Side-chain replacements in a nanobody against a Chachezhania Hpt domain-containing protein

The target is an Hpt domain-containing protein from Chachezhania: MIDWSRVDELRNEVCASDFTEVVDLFLEEVSDAIEILPRAAAQGELEQAMHFLKGSSASLGFRSFSVKCRNGEKMAAEGRASDIDLAELAIEFQRSKAAFLNGLGK

The starting binder is a nanobody, numbered sequentially along its chain: EVQLVESGGGLVQAGGSLRLSCAASGSTFSDNSLRWYRQAPGKQRELVASIFGATLTKYVDSVKGRFTISRDNAENTLYLQMNSLKPEDTAVYYCWDWDPFSSLKPYWGQGTQVTVSS

All structures and effects are computed rather than measured, and each outcome comes from comparing predicted interfaces.

The first candidate carries L104Y in CDR3, where leucine rests against target L10 and E13. If this replacement is made, the nanobody is predicted to bind about as well as the starting design, which remains the baseline. Tyrosine adds target V14, V22 and F26 and a hydrogen bond to E13, but binder T55 loses a backbone hydrogen bond to target E45, possibly offsetting the gain.

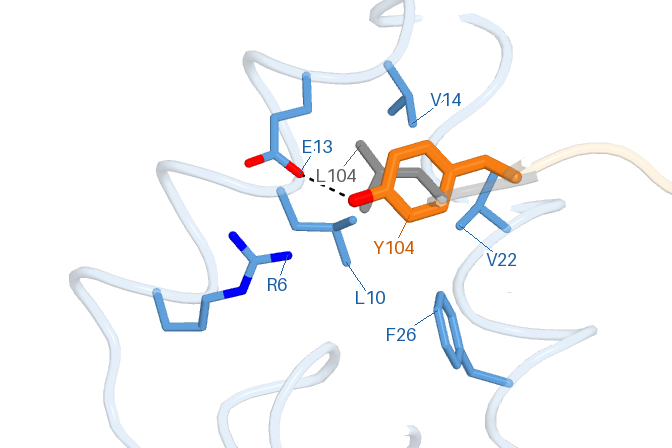
L104Y near target L10, E13, V14, V22 and F26, with the old side chain gray, the new one orange and target residues blue. Here and below, any dashes link polar atoms that lie close in one sampled model; some don't hold up in repeat predictions, and the text doesn't count them.

P100L replaces a CDR3 proline that contacts target F52 and S56 and has a backbone hydrogen bond to S59. When it is introduced, the modelled complex is weaker. No reliable pose emerges, so contacts cannot explain the loss.

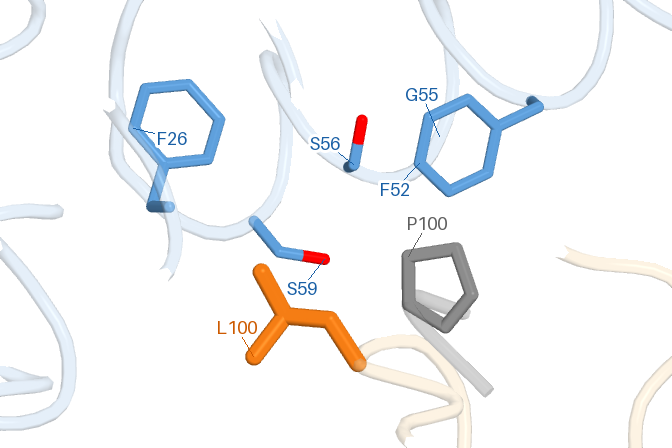
P100L near target F52, S56 and S59.

L56K replaces a CDR2 leucine lying against target I36, R39, A40 and E45. Swapped into the baseline, it impairs predicted binding. The pose is uncertain, though a charged side chain may suit this partly nonpolar patch poorly.

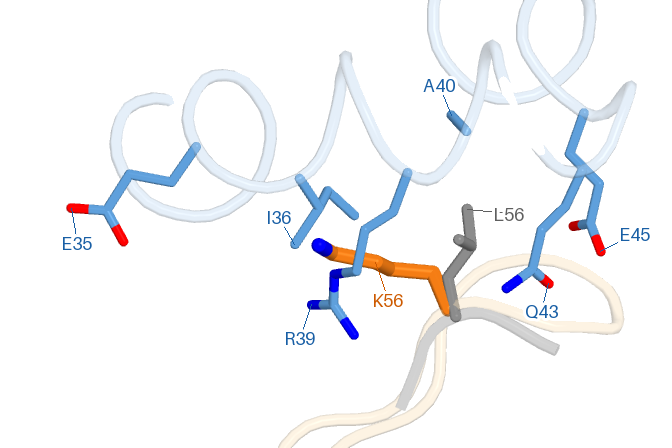
L56K laid onto the earlier pose, near target I36, R39, A40 and E45.

T55L/L104V replaces a CDR2 threonine hydrogen-bonded to target Q43 and E45, along with the leucine on target L10 and E13. The likely effect is that binding gets neither stronger nor weaker. Binder L55 touches target E45 without hydrogen bonds and binder V104 keeps only target L10, suggesting that the lost interactions contribute little.

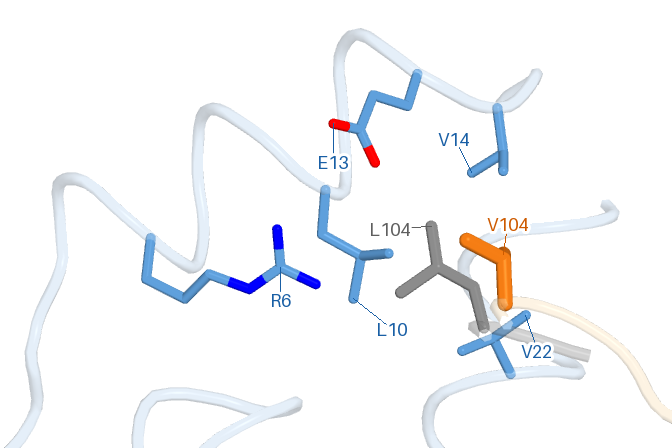
L104V near target L10 and E13.

A54S alters a CDR2 alanine with a backbone hydrogen bond to target E45. It likely makes the nanobody neither tighter nor looser than the baseline. Serine only grazes E45, and the backbone bonds from binder positions 54 and 55 disappear, again suggesting that they are dispensable.

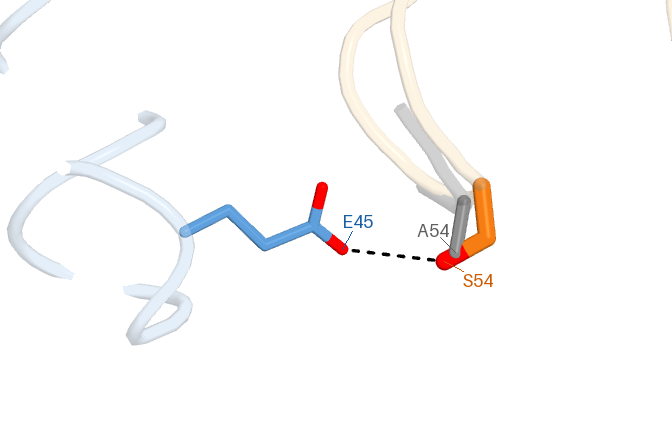
A54S near target E45.

T55N replaces the threonine that rests on target E45 and hydrogen-bonds to Q43 and E45. If it is made, the nanobody is expected to bind better, and this candidate becomes the baseline. Asparagine hardly reaches E45. Binder F52 and K58 gain packing against target D32, while binder L56 leaves target A40 and binder P100 leaves target F52 and S56. The benefit may come from this resettling of the interface.

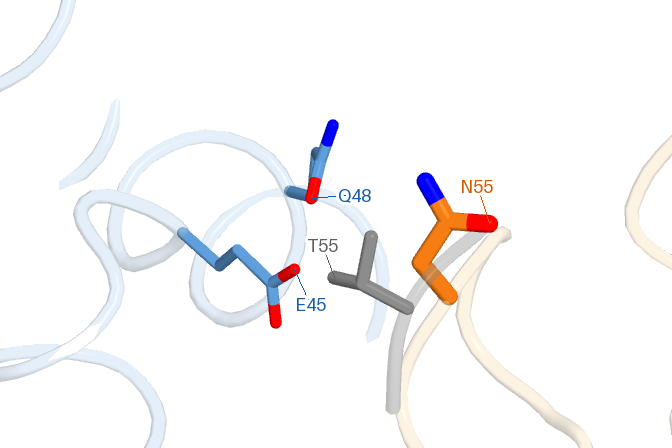
T55N near target E45 and Q48, with the old binder laid onto the new pose.

L104Y is next applied to the T55N baseline, where the leucine only brushes target V22. When it is introduced, the predicted complex is weaker. Tyrosine contacts only target V14, so the ring may fit less well in this arrangement.

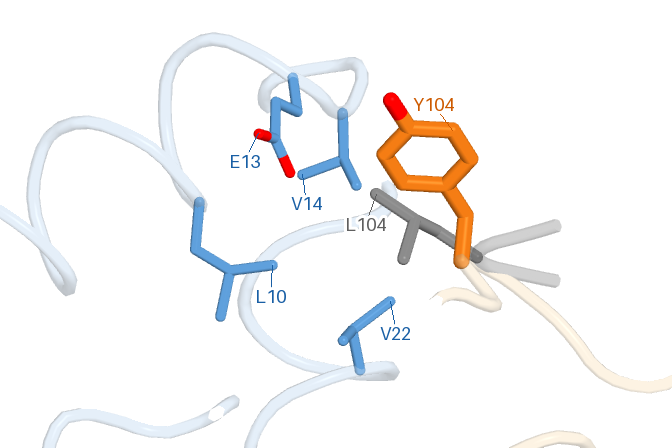
L104Y near target L10, E13, V14 and V22.

S102T/L104Y replaces that same leucine and a CDR3 serine with no persistent target contact. Swapped into the baseline, the pair greatly impairs computed binding. Binder T102 stays unengaged, while Y104 hydrogen-bonds to target R6 and meets L10, E13, V14 and F26. The pose shifts, moving binder F52 from target D32 and A33 to Q48 and A49, which may cost more than tyrosine gains.

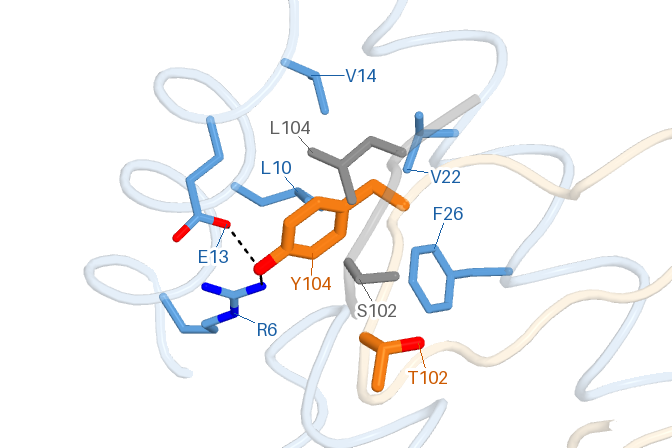
S102T/L104Y near target R6, L10, E13, V14 and F26.

P100L now replaces a proline resting on target F26. The likely effect is that binding gets much weaker. Leucine lies against target S56, S59 and L60 instead. Proline restricts its backbone, so its removal may disturb the shape of CDR3, consistent with the earlier loss at this position.

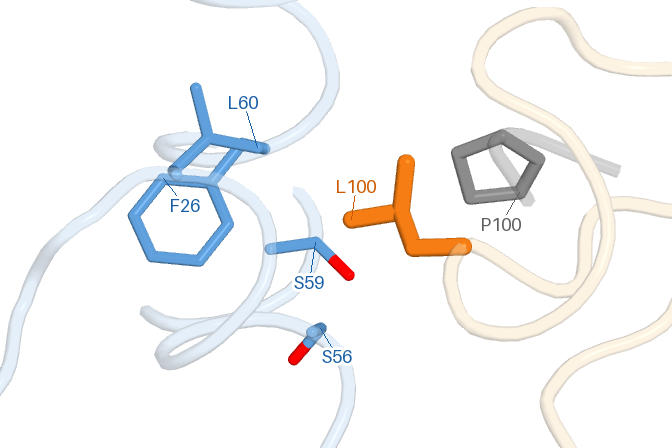
P100L near target F26, S56, S59 and L60.

A54G removes the methyl group from an alanine that now has no lasting target contact. It likely leaves the nanobody neither tighter nor looser, and it is not retained. Glycine is equally unengaged, suggesting that the methyl group matters little in this baseline.

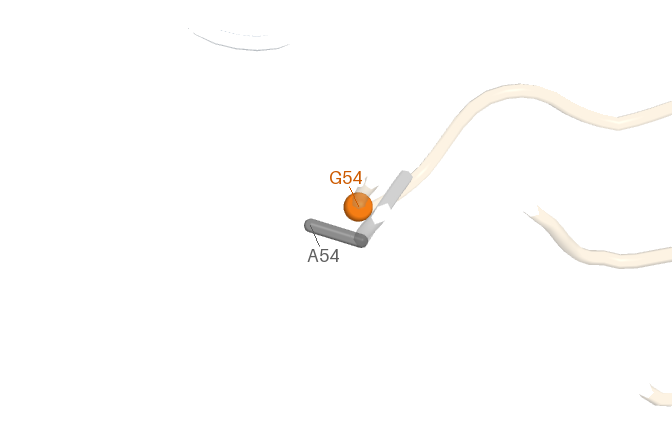
A54G, with no target residue close enough to be drawn.

P100L/L104Y replaces the proline on target F26 and the leucine near target V22. If both replacements are made, the nanobody is predicted to bind worse. Binder L100 keeps target F26, and Y104 contacts target L10, E13, V14 and V22, with a hydrogen bond to E13. Binder T57 gains a hydrogen bond to target R39. These contacts do not explain the decline, which may again reflect the loss of proline's rigidity.

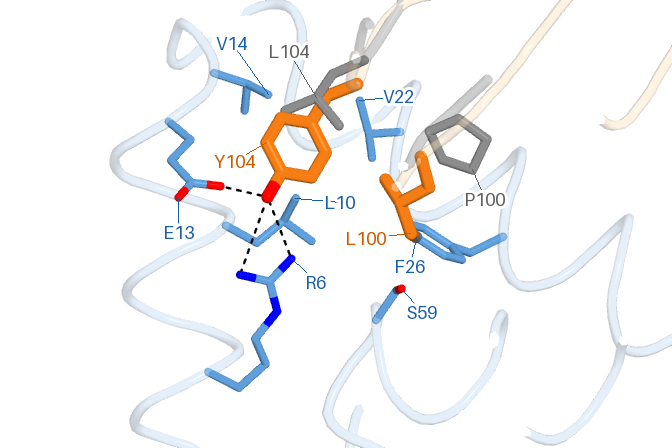
P100L/L104Y near target L10, E13, V14, V22 and F26.

W98F shrinks a CDR3 aromatic residue lying across target L25, F26 and E29. When it is introduced, the modelled complex is far weaker. Phenylalanine keeps the same partners, but the pose changes and binder F52 again trades target D32 and A33 for Q48 and A49. The larger indole may be needed to hold the nanobody's orientation.

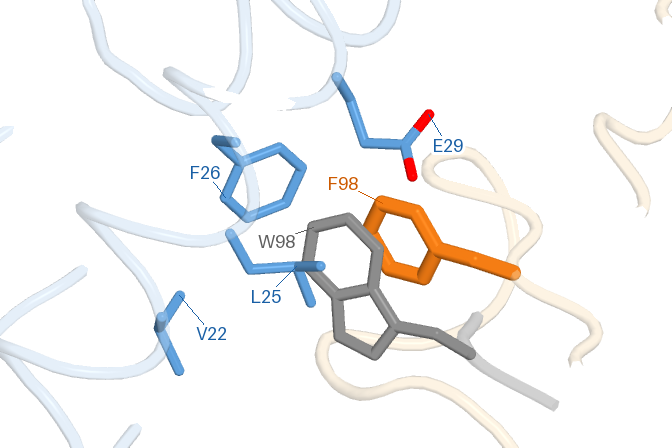
W98F near target L25, F26 and E29.

F52I replaces the binder's CDR2 phenylalanine, which touches target D32, A33, I36 and F52. Swapped into the baseline, it impairs predicted binding. Isoleucine retains only target F52, and binder K58 loses its packing against target D32. A shorter, branched side chain apparently cannot cover the helical surface that the flat ring spans.

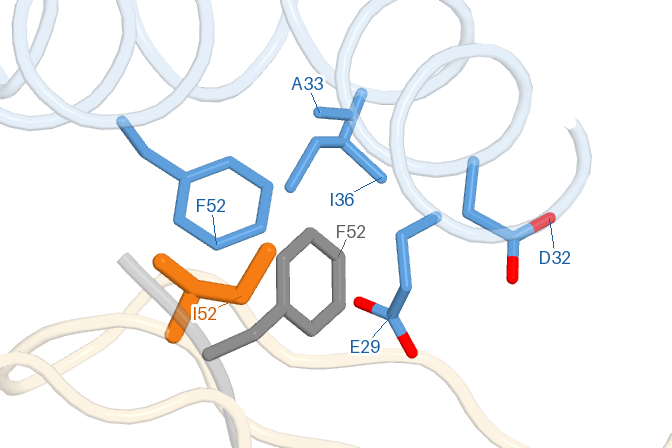
Binder F52I near target D32, A33, I36 and F52.

A54G/L104Y replaces the unengaged alanine and the leucine that skims target V22. The likely effect is that binding gets stronger, and both join T55N in the baseline. Binder G54 and Y104 only graze target Q48 and V22, respectively. However, binder P100 gains target F52, and binder F101 gains target S56 and a backbone hydrogen bond to S59. On the same baseline, A54G alone is neutral and L104Y alone is unfavorable, so the benefit appears to require both, perhaps because glycine's flexibility lets the loops settle differently.

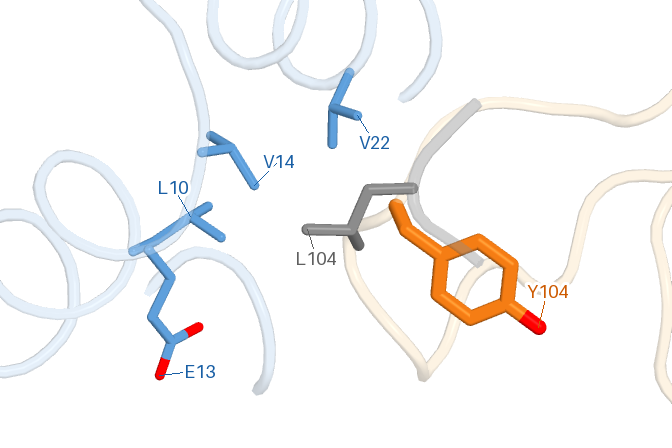
L104Y near target L10, E13, V14 and V22.

P106S replaces a CDR3 proline in contact with target E21 and L25. It likely makes the nanobody a tighter binder than the baseline, and it is carried forward. Serine makes no stable contact, but binder Y104 gains a hydrogen bond to target R6, P100 moves from target F52 to F26, and L56 reaches target A49. Binder F101 leaves target F52 and G55. Removing this proline may free CDR3 to seat itself more favorably.

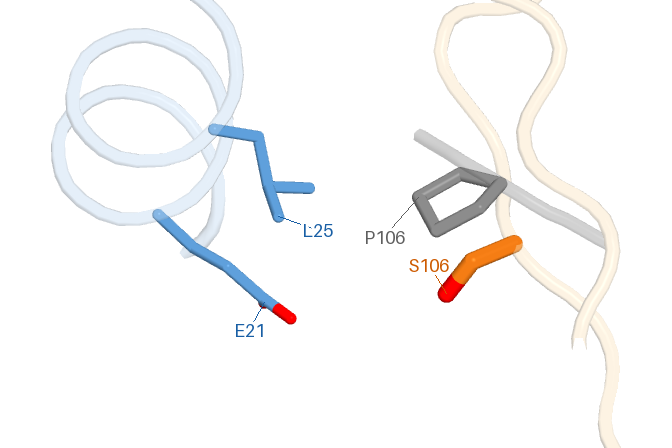
P106S near target E21 and L25.

G53T adds a side chain to a CDR2 glycine in marginal contact with target Q48 and F52. If it is made, the nanobody is expected to bind far worse. Threonine presses against both residues and the pose shifts. Despite a new salt bridge from binder K58 to target E35, binder F52, L56 and K58 lose packing against target E29, A33 and D32, respectively. The added bulk probably pushes CDR2 out of position.

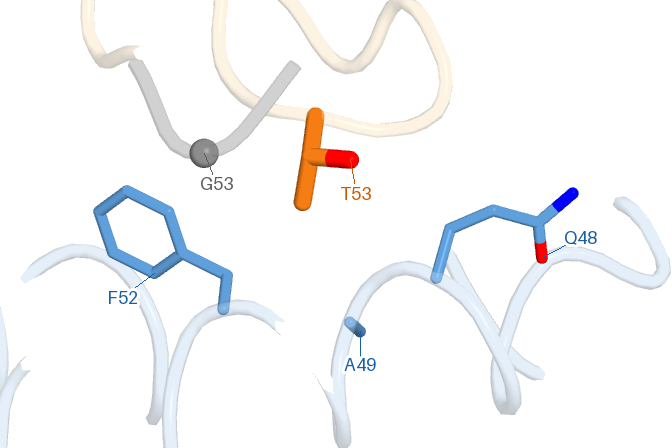
G53T near target Q48, A49 and F52.

The best design overall carries A54G/T55N/L104Y/P106S, has a confidently modelled interface and is predicted to bind far better than the starting nanobody: EVQLVESGGGLVQAGGSLRLSCAASGSTFSDNSLRWYRQAPGKQRELVASIFGGNLTKYVDSVKGRFTISRDNAENTLYLQMNSLKPEDTAVYYCWDWDPFSSYKSYWGQGTQVTVSS

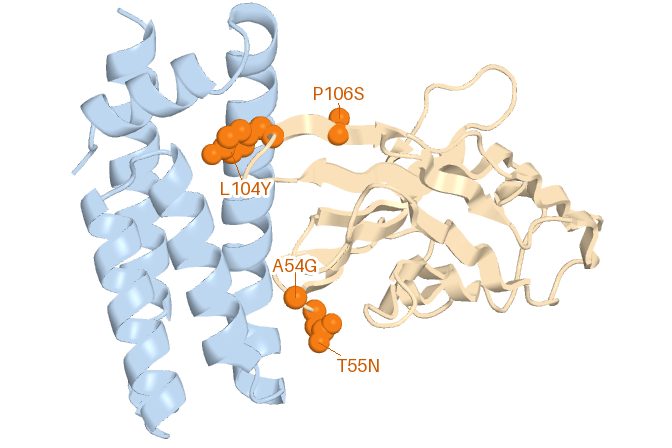
The whole final complex, with the target pale blue, the binder pale orange and side chains that differ from the start as orange spheres.

The predictions favor a binder that lays large nonpolar side chains along the target's helical surface from L25 to I36. Tryptophan at binder position 98 covers target L25, F26 and E29, supported by binder W96 on target L25 and a proline at position 100 on target F26. Phenylalanine at binder position 52 spans target E29, D32, A33, I36 and F52, and leucine at position 56 meets target A33, I36 and A49. Polar contacts, not tested by replacement, complete this core: binder R35 forms salt bridges with target E28 and E29, K58 pairs with target D32, and S33 and T57 hydrogen-bond to target E29 and R39, respectively.

Tyrosine at binder position 104 covers target L10, V14, V22 and F26 and hydrogen-bonds to R6 and E13, but it is favored only alongside glycine at position 54. Asparagine at binder position 55 and serine at 106 appear to help indirectly, through the placement of the loops. The predictions disfavor shrinking binder W98 or F52, exchanging P100 for leucine, placing lysine at position 56 and adding bulk at position 53. They also argue against extra contacts that come with a shifted pose and poorer CDR2 packing on target D32 and A33.